Mutations in an antibody Fv against a GRAM domain-containing protein

Target, a GRAM domain-containing protein from Bacillota: MKSFVCSLCHNGILGGGLYLDSQSLTYKANKLTVDKKYRNLVLPMQEIKEISWKWVVFPIATVNMKNGELYKFVIFNKSRFAKWFQEYSR

Starting Fv, with the heavy chain (HC) and light chain (LC) each numbered sequentially: VH: DVQLVESGGGLVQPGGSRKLSCAASGFTIGSAIMHWVRQAPEKGLEWVAYIYPYEGTTYYADTVKGRFTISRDNPKNTLFLQMTSLRSEDTAMYYCARSSYNPYTLIVRMDVWGAGTTVTVSS VL: DIQLTQSPASLAVSLGQRVTISCRASESVSFYGVSFLQWYQQKPGQPPKLLIYAGSTLHSGVPARFSGSGSGTDFSLNIHPVEEDDIAMYFCQQTLGKLVTFGGGTKLEIK

Here is the predicted structure of the unmutated complex.
Amino acid sequence: MKSFVCSLCHNGILGGGLYLDSQSLTYKANKLTVDKKYRNLVLPMQEIKEISWKWVVFPIATVNMKNGELYKFVIFNKSRFAKWFQEYSR
Amino acid sequence: DVQLVESGGGLVQPGGSRKLSCAASGFTIGSAIMHWVRQAPEKGLEWVAYIYPYEGTTYYADTVKGRFTISRDNPKNTLFLQMTSLRSEDTAMYYCARSSYNPYTLIVRMDVWGAGTTVTVSS
Amino acid sequence: DIQLTQSPASLAVSLGQRVTISCRASESVSFYGVSFLQWYQQKPGQPPKLLIYAGSTLHSGVPARFSGSGSGTDFSLNIHPVEEDDIAMYFCQQTLGKLVTFGGGTKLEIK
Repeated sequence: MKSFVCSLCHNGILGGGLYLDSQSLTYKANKLTVDKKYRNLVLPMQEIKEISWKWVVFPIATVNMKNGELYKFVIFNKSRFAKWFQEYSR
Repeated sequence: DVQLVESGGGLVQPGGSRKLSCAASGFTIGSAIMHWVRQAPEKGLEWVAYIYPYEGTTYYADTVKGRFTISRDNPKNTLFLQMTSLRSEDTAMYYCARSSYNPYTLIVRMDVWGAGTTVTVSS
Repeated sequence: DIQLTQSPASLAVSLGQRVTISCRASESVSFYGVSFLQWYQQKPGQPPKLLIYAGSTLHSGVPARFSGSGSGTDFSLNIHPVEEDDIAMYFCQQTLGKLVTFGGGTKLEIK
């Protein structure tokens, strides 16, 4: 399992951790005041369709799920994340 | 005690080249967003370039793209600006600056500035 | 590029007065409730110094007579009461776009 400093873009900027293994991409919020769905957001690897990137001052990942859901994350170490995401997606 | 010290300025002819250095102390430049910002005599501030922490992605103002290269030497904790094809409009005080950032709030601010080094492009 | 337009370009006020400096962005510099708008002070012969970040947050060590407000495209720097030490150029800066940009600057003088 690999961990990354991350923020979720949902009704504000929600600081947290992003955890990646062969089964899932999991976001865990730093604060308990975050809506229940987003406190521990589990995205199964096989349900992720693709991840697209936009670079402003921060790398913004848009995780596109097979069911059409979109999740926006700021992932500060893009290169390291992309490396392990590709590794665990095999 | 965080400090940035620029050097390498001076007089240069049009079409010439110059490499500026910025020695950093009190923090690790490879983990910060590092910038060059310039100010022409009696003019405002113009952002020139930045280099991103860790992976080192770079971006440039359109006015310098293709002519200037920002780089760093992490073991020496030193930032560089390689300038080529210099023009009279490149005459300015060149500042090295650090942006601190918070990945949980996305706040970015240029909180440390050097005193600057002057580049004069003149025949 | 996100362009920043400051107004006024210069002003002169008496000590103790209130100063308001405006910064208008060509497109929003706010993203999910965070404003990527900073204010800097540059005294003659010195490098710029950070005053305010995120639109309204005072940087450490900056006197409380400085304040920032606004969101989206319209931002203001307020100085009250103005002191002689405040003679300087003032610049806004945005950091949302891929390219960082500064406003044109505002020169503050004391009558």

All structures here are computed, and each effect comes from a model's assessment of the interface rather than a measurement.

LC L96Y, in CDR-L3, is predicted to strengthen binding. The leucine only grazes target V56 and V57, whereas the tyrosine packs against V56, probably because its ring reaches further. Nearby, LC F31 gains target V56, LC F36 shifts from target F58 to V57, and HC Y52 picks up F58. This mutant becomes the parent.

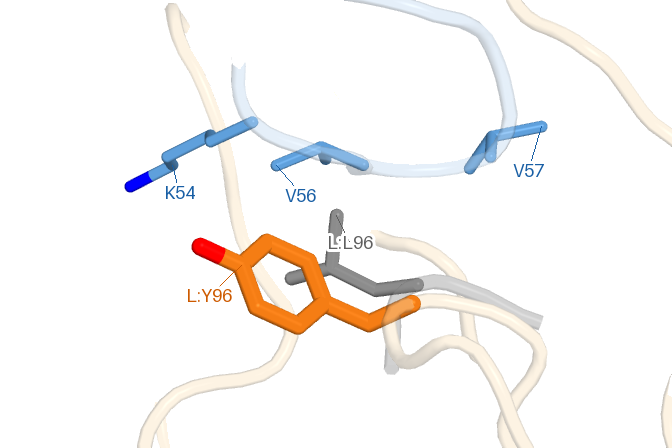
LC L96Y beside target K54, V56 and V57, with the old side chain gray, the new one orange and target residues blue. The close-ups each come from a single predicted structure, whose polar contacts are dashed; a bond that most other predictions lack is treated as absent in the text.

HC T105I + LC Y32F underperforms the parent in silico. HC 105, in CDR-H3, only brushes target I13 with either side chain. In CDR-L1, LC Y32 lies against target C9, H10, G12, I13 and K72, and phenylalanine keeps all but H10. The missing hydroxyl may matter, though the two mutations cannot be separated.

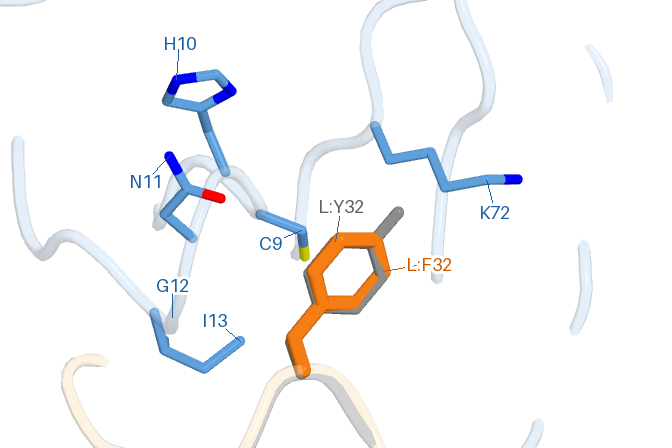
LC Y32F with target C9 to I13 and K72.

For HC Y101F + HC T105N, both in CDR-H3, the predicted effect is negative. Phenylalanine packs on target F58 and F76 just as the tyrosine does, and asparagine remains at the fringe of target I13. These unchanged contacts do not explain the result.

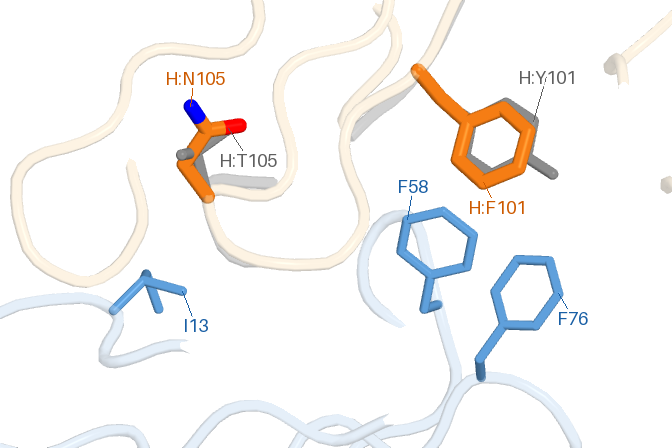
HC Y101F + HC T105N near target I13, F58 and F76.

LC V34M + LC Y96N is predicted to weaken binding sharply. LC 34, in CDR-L1, stays marginal to target I13. The small, polar asparagine at LC 96 hardly reaches target V56, while LC F31 loses V56 and LC F36 loses target V57. The ring may help seat both light-chain loops on these valines, although the methionine could share the blame.

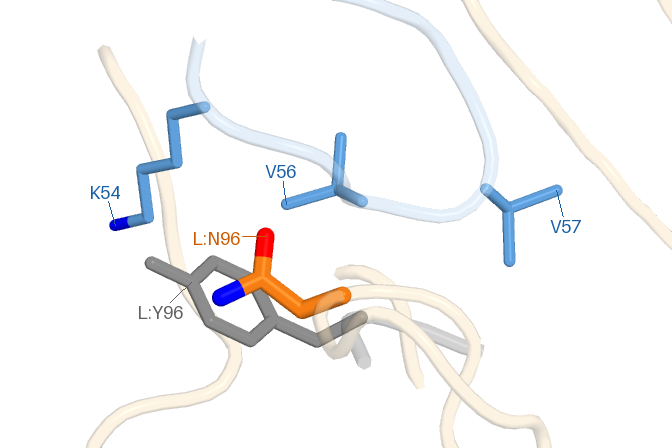
LC Y96N with target K54, V56 and V57.

HC S99K + LC T95E is predicted to improve binding. HC 99, in CDR-H3, has no stable target contact before or after, and LC 95, in CDR-L3, only skims target V57. The gains are elsewhere: LC F36 packs on target V56, and LC Y96 hydrogen-bonds to target K54. The new charges may act indirectly by positioning the loops. Both mutations join the parent.

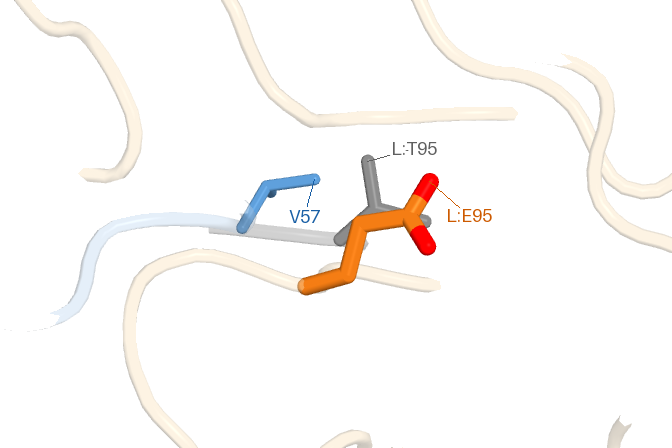
LC T95E next to target V57.

HC P103L + LC Y32E is predicted to be harmful. In CDR-H3, leucine preserves the proline's packing on target V5, F58 and F76 and its backbone hydrogen bond to target S7. The glutamate bonds to the backbone of target G12 but gives up H10 and K72, and LC Y96 gains a backbone bond to target V57. The added bonds apparently fail to offset the loss of the aromatic ring, the proline's rigidity, or both.

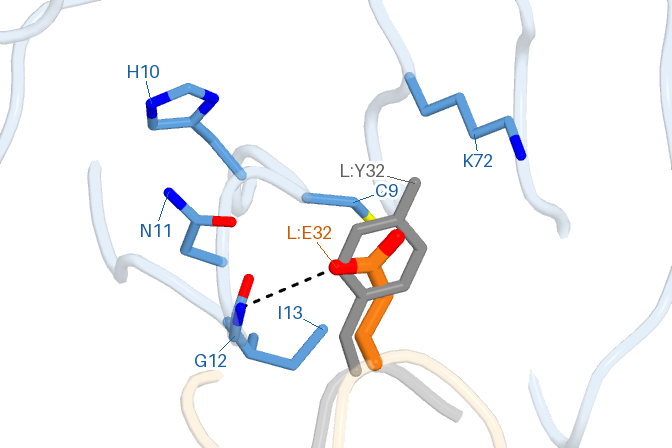
LC Y32E with target C9 to I13 and K72.

LC V34T on its own is predicted to impair binding. Valine and threonine are similar in shape, and both make only glancing contact with target I13, so the contacts offer no explanation. A hydroxyl in place of a methyl may disturb packing within CDR-L1.

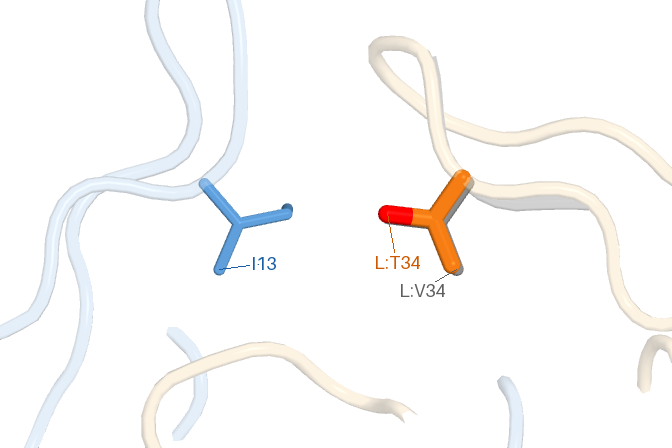
LC V34T beside target I13.

HC Y101R + LC Y32T has a strongly negative predicted effect. No reliable bound arrangement emerges, so the new side chains have no contacts to interpret. The mutant removes both the HC ring on target F58 and F76 and the LC ring on the target loop around G12, and losing these together may leave too little to anchor the Fv.

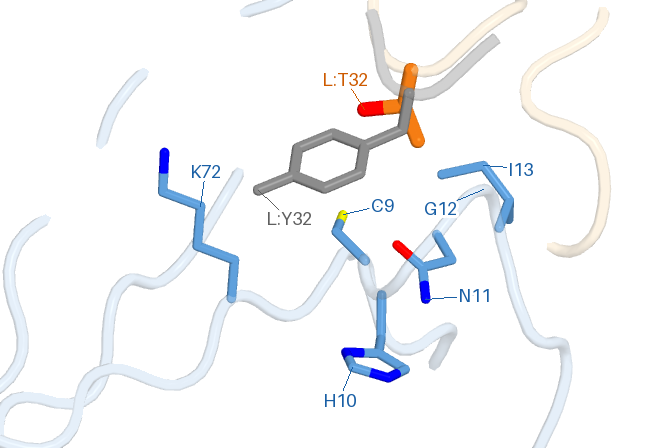
LC Y32T with target C9 to I13 and K72.

HC E55D + HC I107K outperforms the parent in silico. In CDR-H2, the glutamate scarcely meets target S79, which sits in a helix, while the shorter aspartate packs against it. HC 107, in CDR-H3, has no lasting target contact either way. HC Y54 gains target N77, HC T57 gains target W55 and HC L106 gains target F76, though HC V108 lets go of target V57. A closer fit of CDR-H2 is plausible, but neither mutation can be credited alone. Both are carried forward.

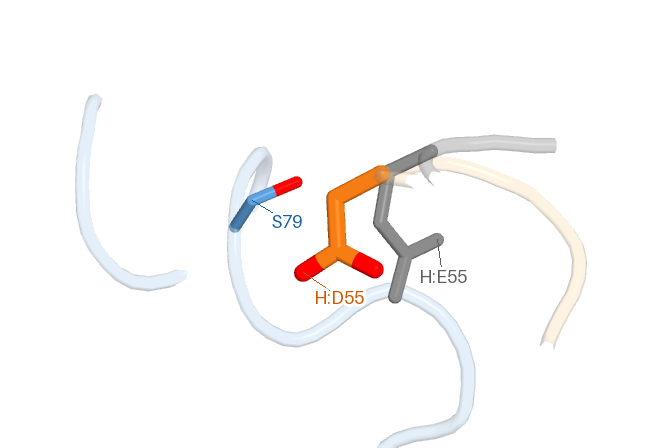
HC E55D next to target S79.

HC Y52M + LC Y32T is predicted to impair binding severely. HC Y52, in CDR-H2, packs on target W55, F58, P59 and F76 and hydrogen-bonds to the F76 backbone. Methionine retains only W55, and neighbouring HC Y54 and T57 lose packing too. The LC threonine bonds to the target G12 backbone and keeps I13 but leaves C9 and K72. New contacts from HC V108 and LC G97 seem a poor exchange for the lost rings.

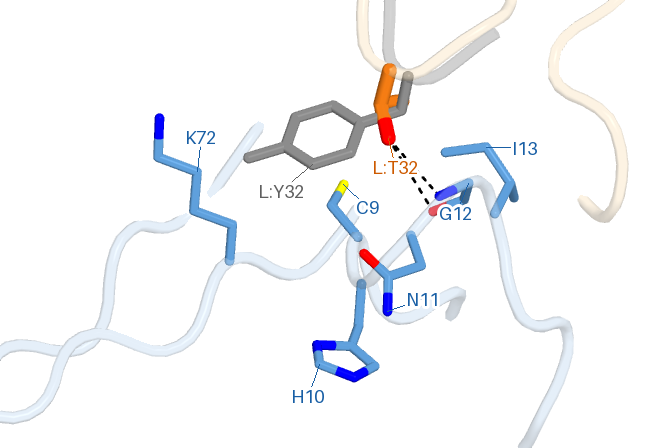
LC Y32T with target C9 to I13 and K72.

With HC Y52S + LC Y32W, the predicted effect is strongly negative. Serine makes no persistent target contact, HC Y50 and T57 lose target W55, and LC G97 loses its backbone bond to target V57. The tryptophan covers the target from C9 to I13, though not K72. That broad coverage makes the space left at HC 52 the likelier cause.

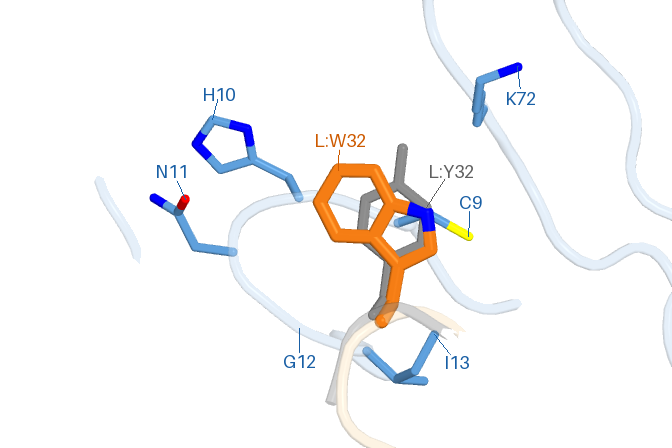
LC Y32W with target C9 to I13 and K72.

HC P103R + LC Y96M is predicted to weaken binding. Arginine keeps the proline's contacts with target V5, F76 and S7, and methionine still packs on target V56. However, HC Y104 loses target V5, LC F31 loses target I13, and the LC G97 bond to target V57 goes. Flexible side chains may support their neighbours less well than the rings they replace.

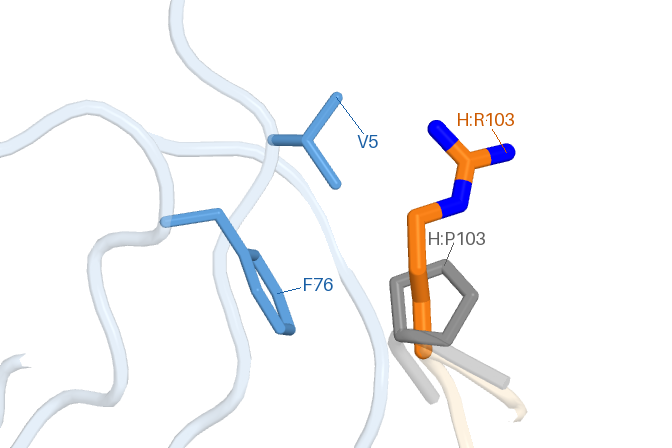
HC P103R against target V5 and F76.

HC D55H + HC P103V underperforms in silico. Histidine adds a hydrogen bond to target S79, and valine adds target F58 to the proline's contacts. HC P53 and V108 also gain packing, but HC T57 loses target W55, HC L106 loses target F76 and LC G97 loses target V57. The local gains may come at the cost of the wider fit.

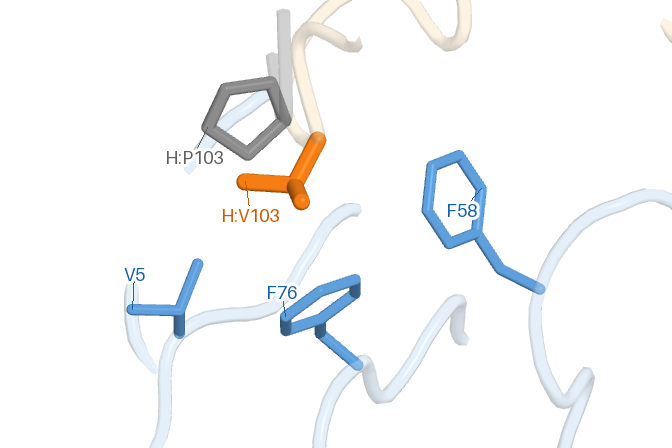
HC P103V with target V5, F58 and F76.

HC Y52N + LC F31Y is predicted to be very harmful. Asparagine only brushes target W55, which HC Y50 and T57 both lose, while LC G97 moves its bond from target V57 to W55. In CDR-L1, LC F31 packs on target C9, I13, V56 and I60, but tyrosine keeps only V56. Both sites shed hydrophobic contact, so both may contribute.

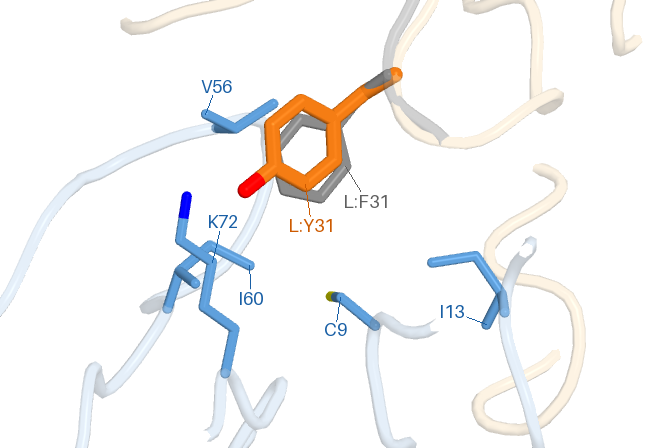
LC F31Y with target C9, I13, V56, I60 and K72.

HC Y52L alone is predicted to weaken binding greatly. Leucine holds target W55 but loses F58, P59, F76 and the backbone hydrogen bond. HC Y50, Y54 and T57 also lose contacts, with only HC Y104 gaining one, at target G16. This single mutation suggests that hydrophobicity is not enough: the tyrosine's broad ring and hydroxyl appear to seat all of CDR-H2, consistent with the methionine, serine and asparagine mutants.

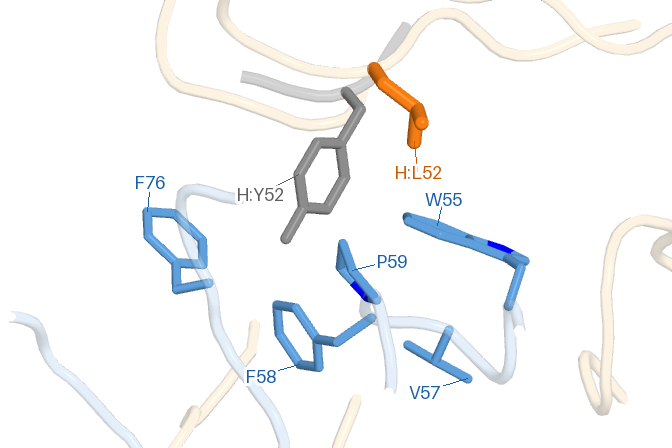
HC Y52L with target W55, V57, F58, P59 and F76.

The predicted effect of HC L106T + LC F31Y is negative. The CDR-H3 leucine spans target I13, F58, V74 and F76, while the shorter threonine reaches only F58 and V74. The LC tyrosine keeps target V56 and I60 but again loses C9 and I13. Each mutation puts a hydroxyl against a nonpolar surface, which probably suits neither site.

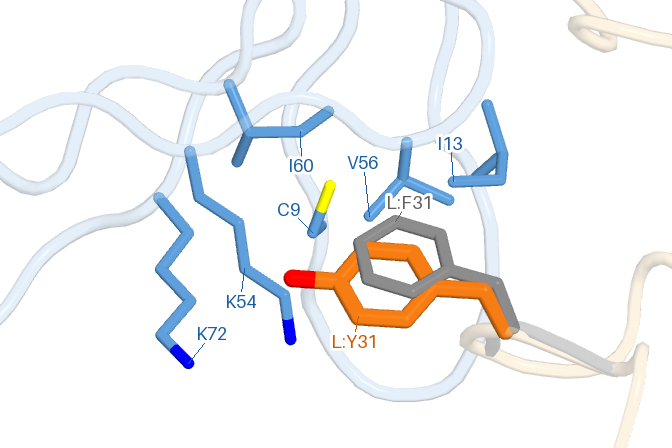
LC F31Y with target C9, I13, K54, V56, I60 and K72.

HC Y101L + HC V108I, both in CDR-H3, is predicted to impair binding. Leucine keeps target F58 but no longer bridges to F76, and isoleucine packs on F58 as the valine does. HC T57 also loses target W55, and LC G97 loses target V57. An aromatic ring at HC 101 may be needed to reach both phenylalanines.

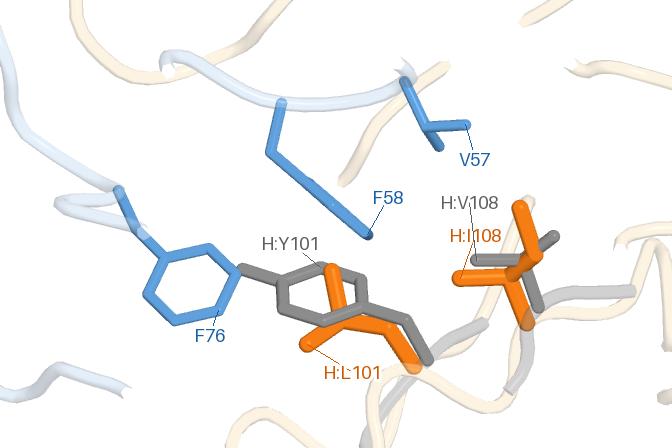
HC Y101L + HC V108I near target V57, F58 and F76.

HC Y59F + HC P103I underperforms the parent in silico. In CDR-H2, phenylalanine still packs on target W55, and at HC 103 isoleucine adds target V74 to the proline's contacts. The contacts do not account for the decline. Proline may hold CDR-H3 in a useful shape, though every replacement for it comes with a second mutation.

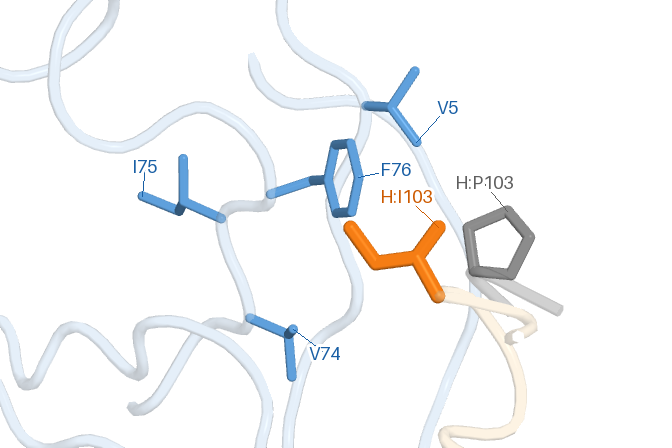
HC P103I with target V5, V74, I75 and F76.

The best design carries HC E55D + HC S99K + HC I107K + LC T95E + LC L96Y. It has a confidently modelled interface and is predicted to bind much more strongly than the starting Fv.

Final Fv: VH: DVQLVESGGGLVQPGGSRKLSCAASGFTIGSAIMHWVRQAPEKGLEWVAYIYPYDGTTYYADTVKGRFTISRDNPKNTLFLQMTSLRSEDTAMYYCARKSYNPYTLKVRMDVWGAGTTVTVSS VL: DIQLTQSPASLAVSLGQRVTISCRASESVSFYGVSFLQWYQQKPGQPPKLLIYAGSTLHSGVPARFSGSGSGTDFSLNIHPVEEDDIAMYFCQQEYGKLVTFGGGTKLEIK

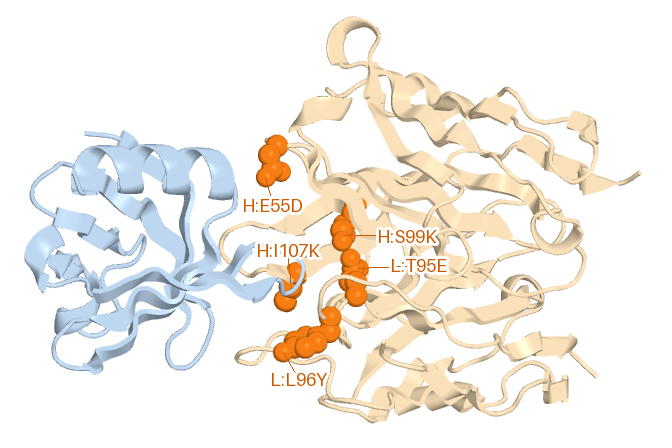
The final complex, with the target pale blue, the Fv pale orange and side chains that differ from the start as orange spheres.

The predictions favor aromatic and nonpolar side chains over this target's hydrophobic face. The clearest preference is for tyrosine at HC 52, covering target W55, F58, P59 and F76 and bonding to the F76 backbone. HC Y101 and L106 also pack on target F58 and F76, while HC P103 rests on target V5 and bonds through its backbone to S7. On the light chain, the favored residues are tyrosine at 96 against target V56, phenylalanine at 31 across target C9, I13, V56 and I60, and tyrosine at 32 along the target loop around G12.

Charge is favored at the margins, in pairs whose members are not tested separately: HC D55, beside target S79, with HC K107, and HC K99 with LC E95. The predictions argue against shrinking the interface aromatics, replacing HC P103, or adding hydroxyls at LC 31, LC 34 or HC 106. They also caution against accepting an extra hydrogen bond or local contact when the surrounding packing is lost.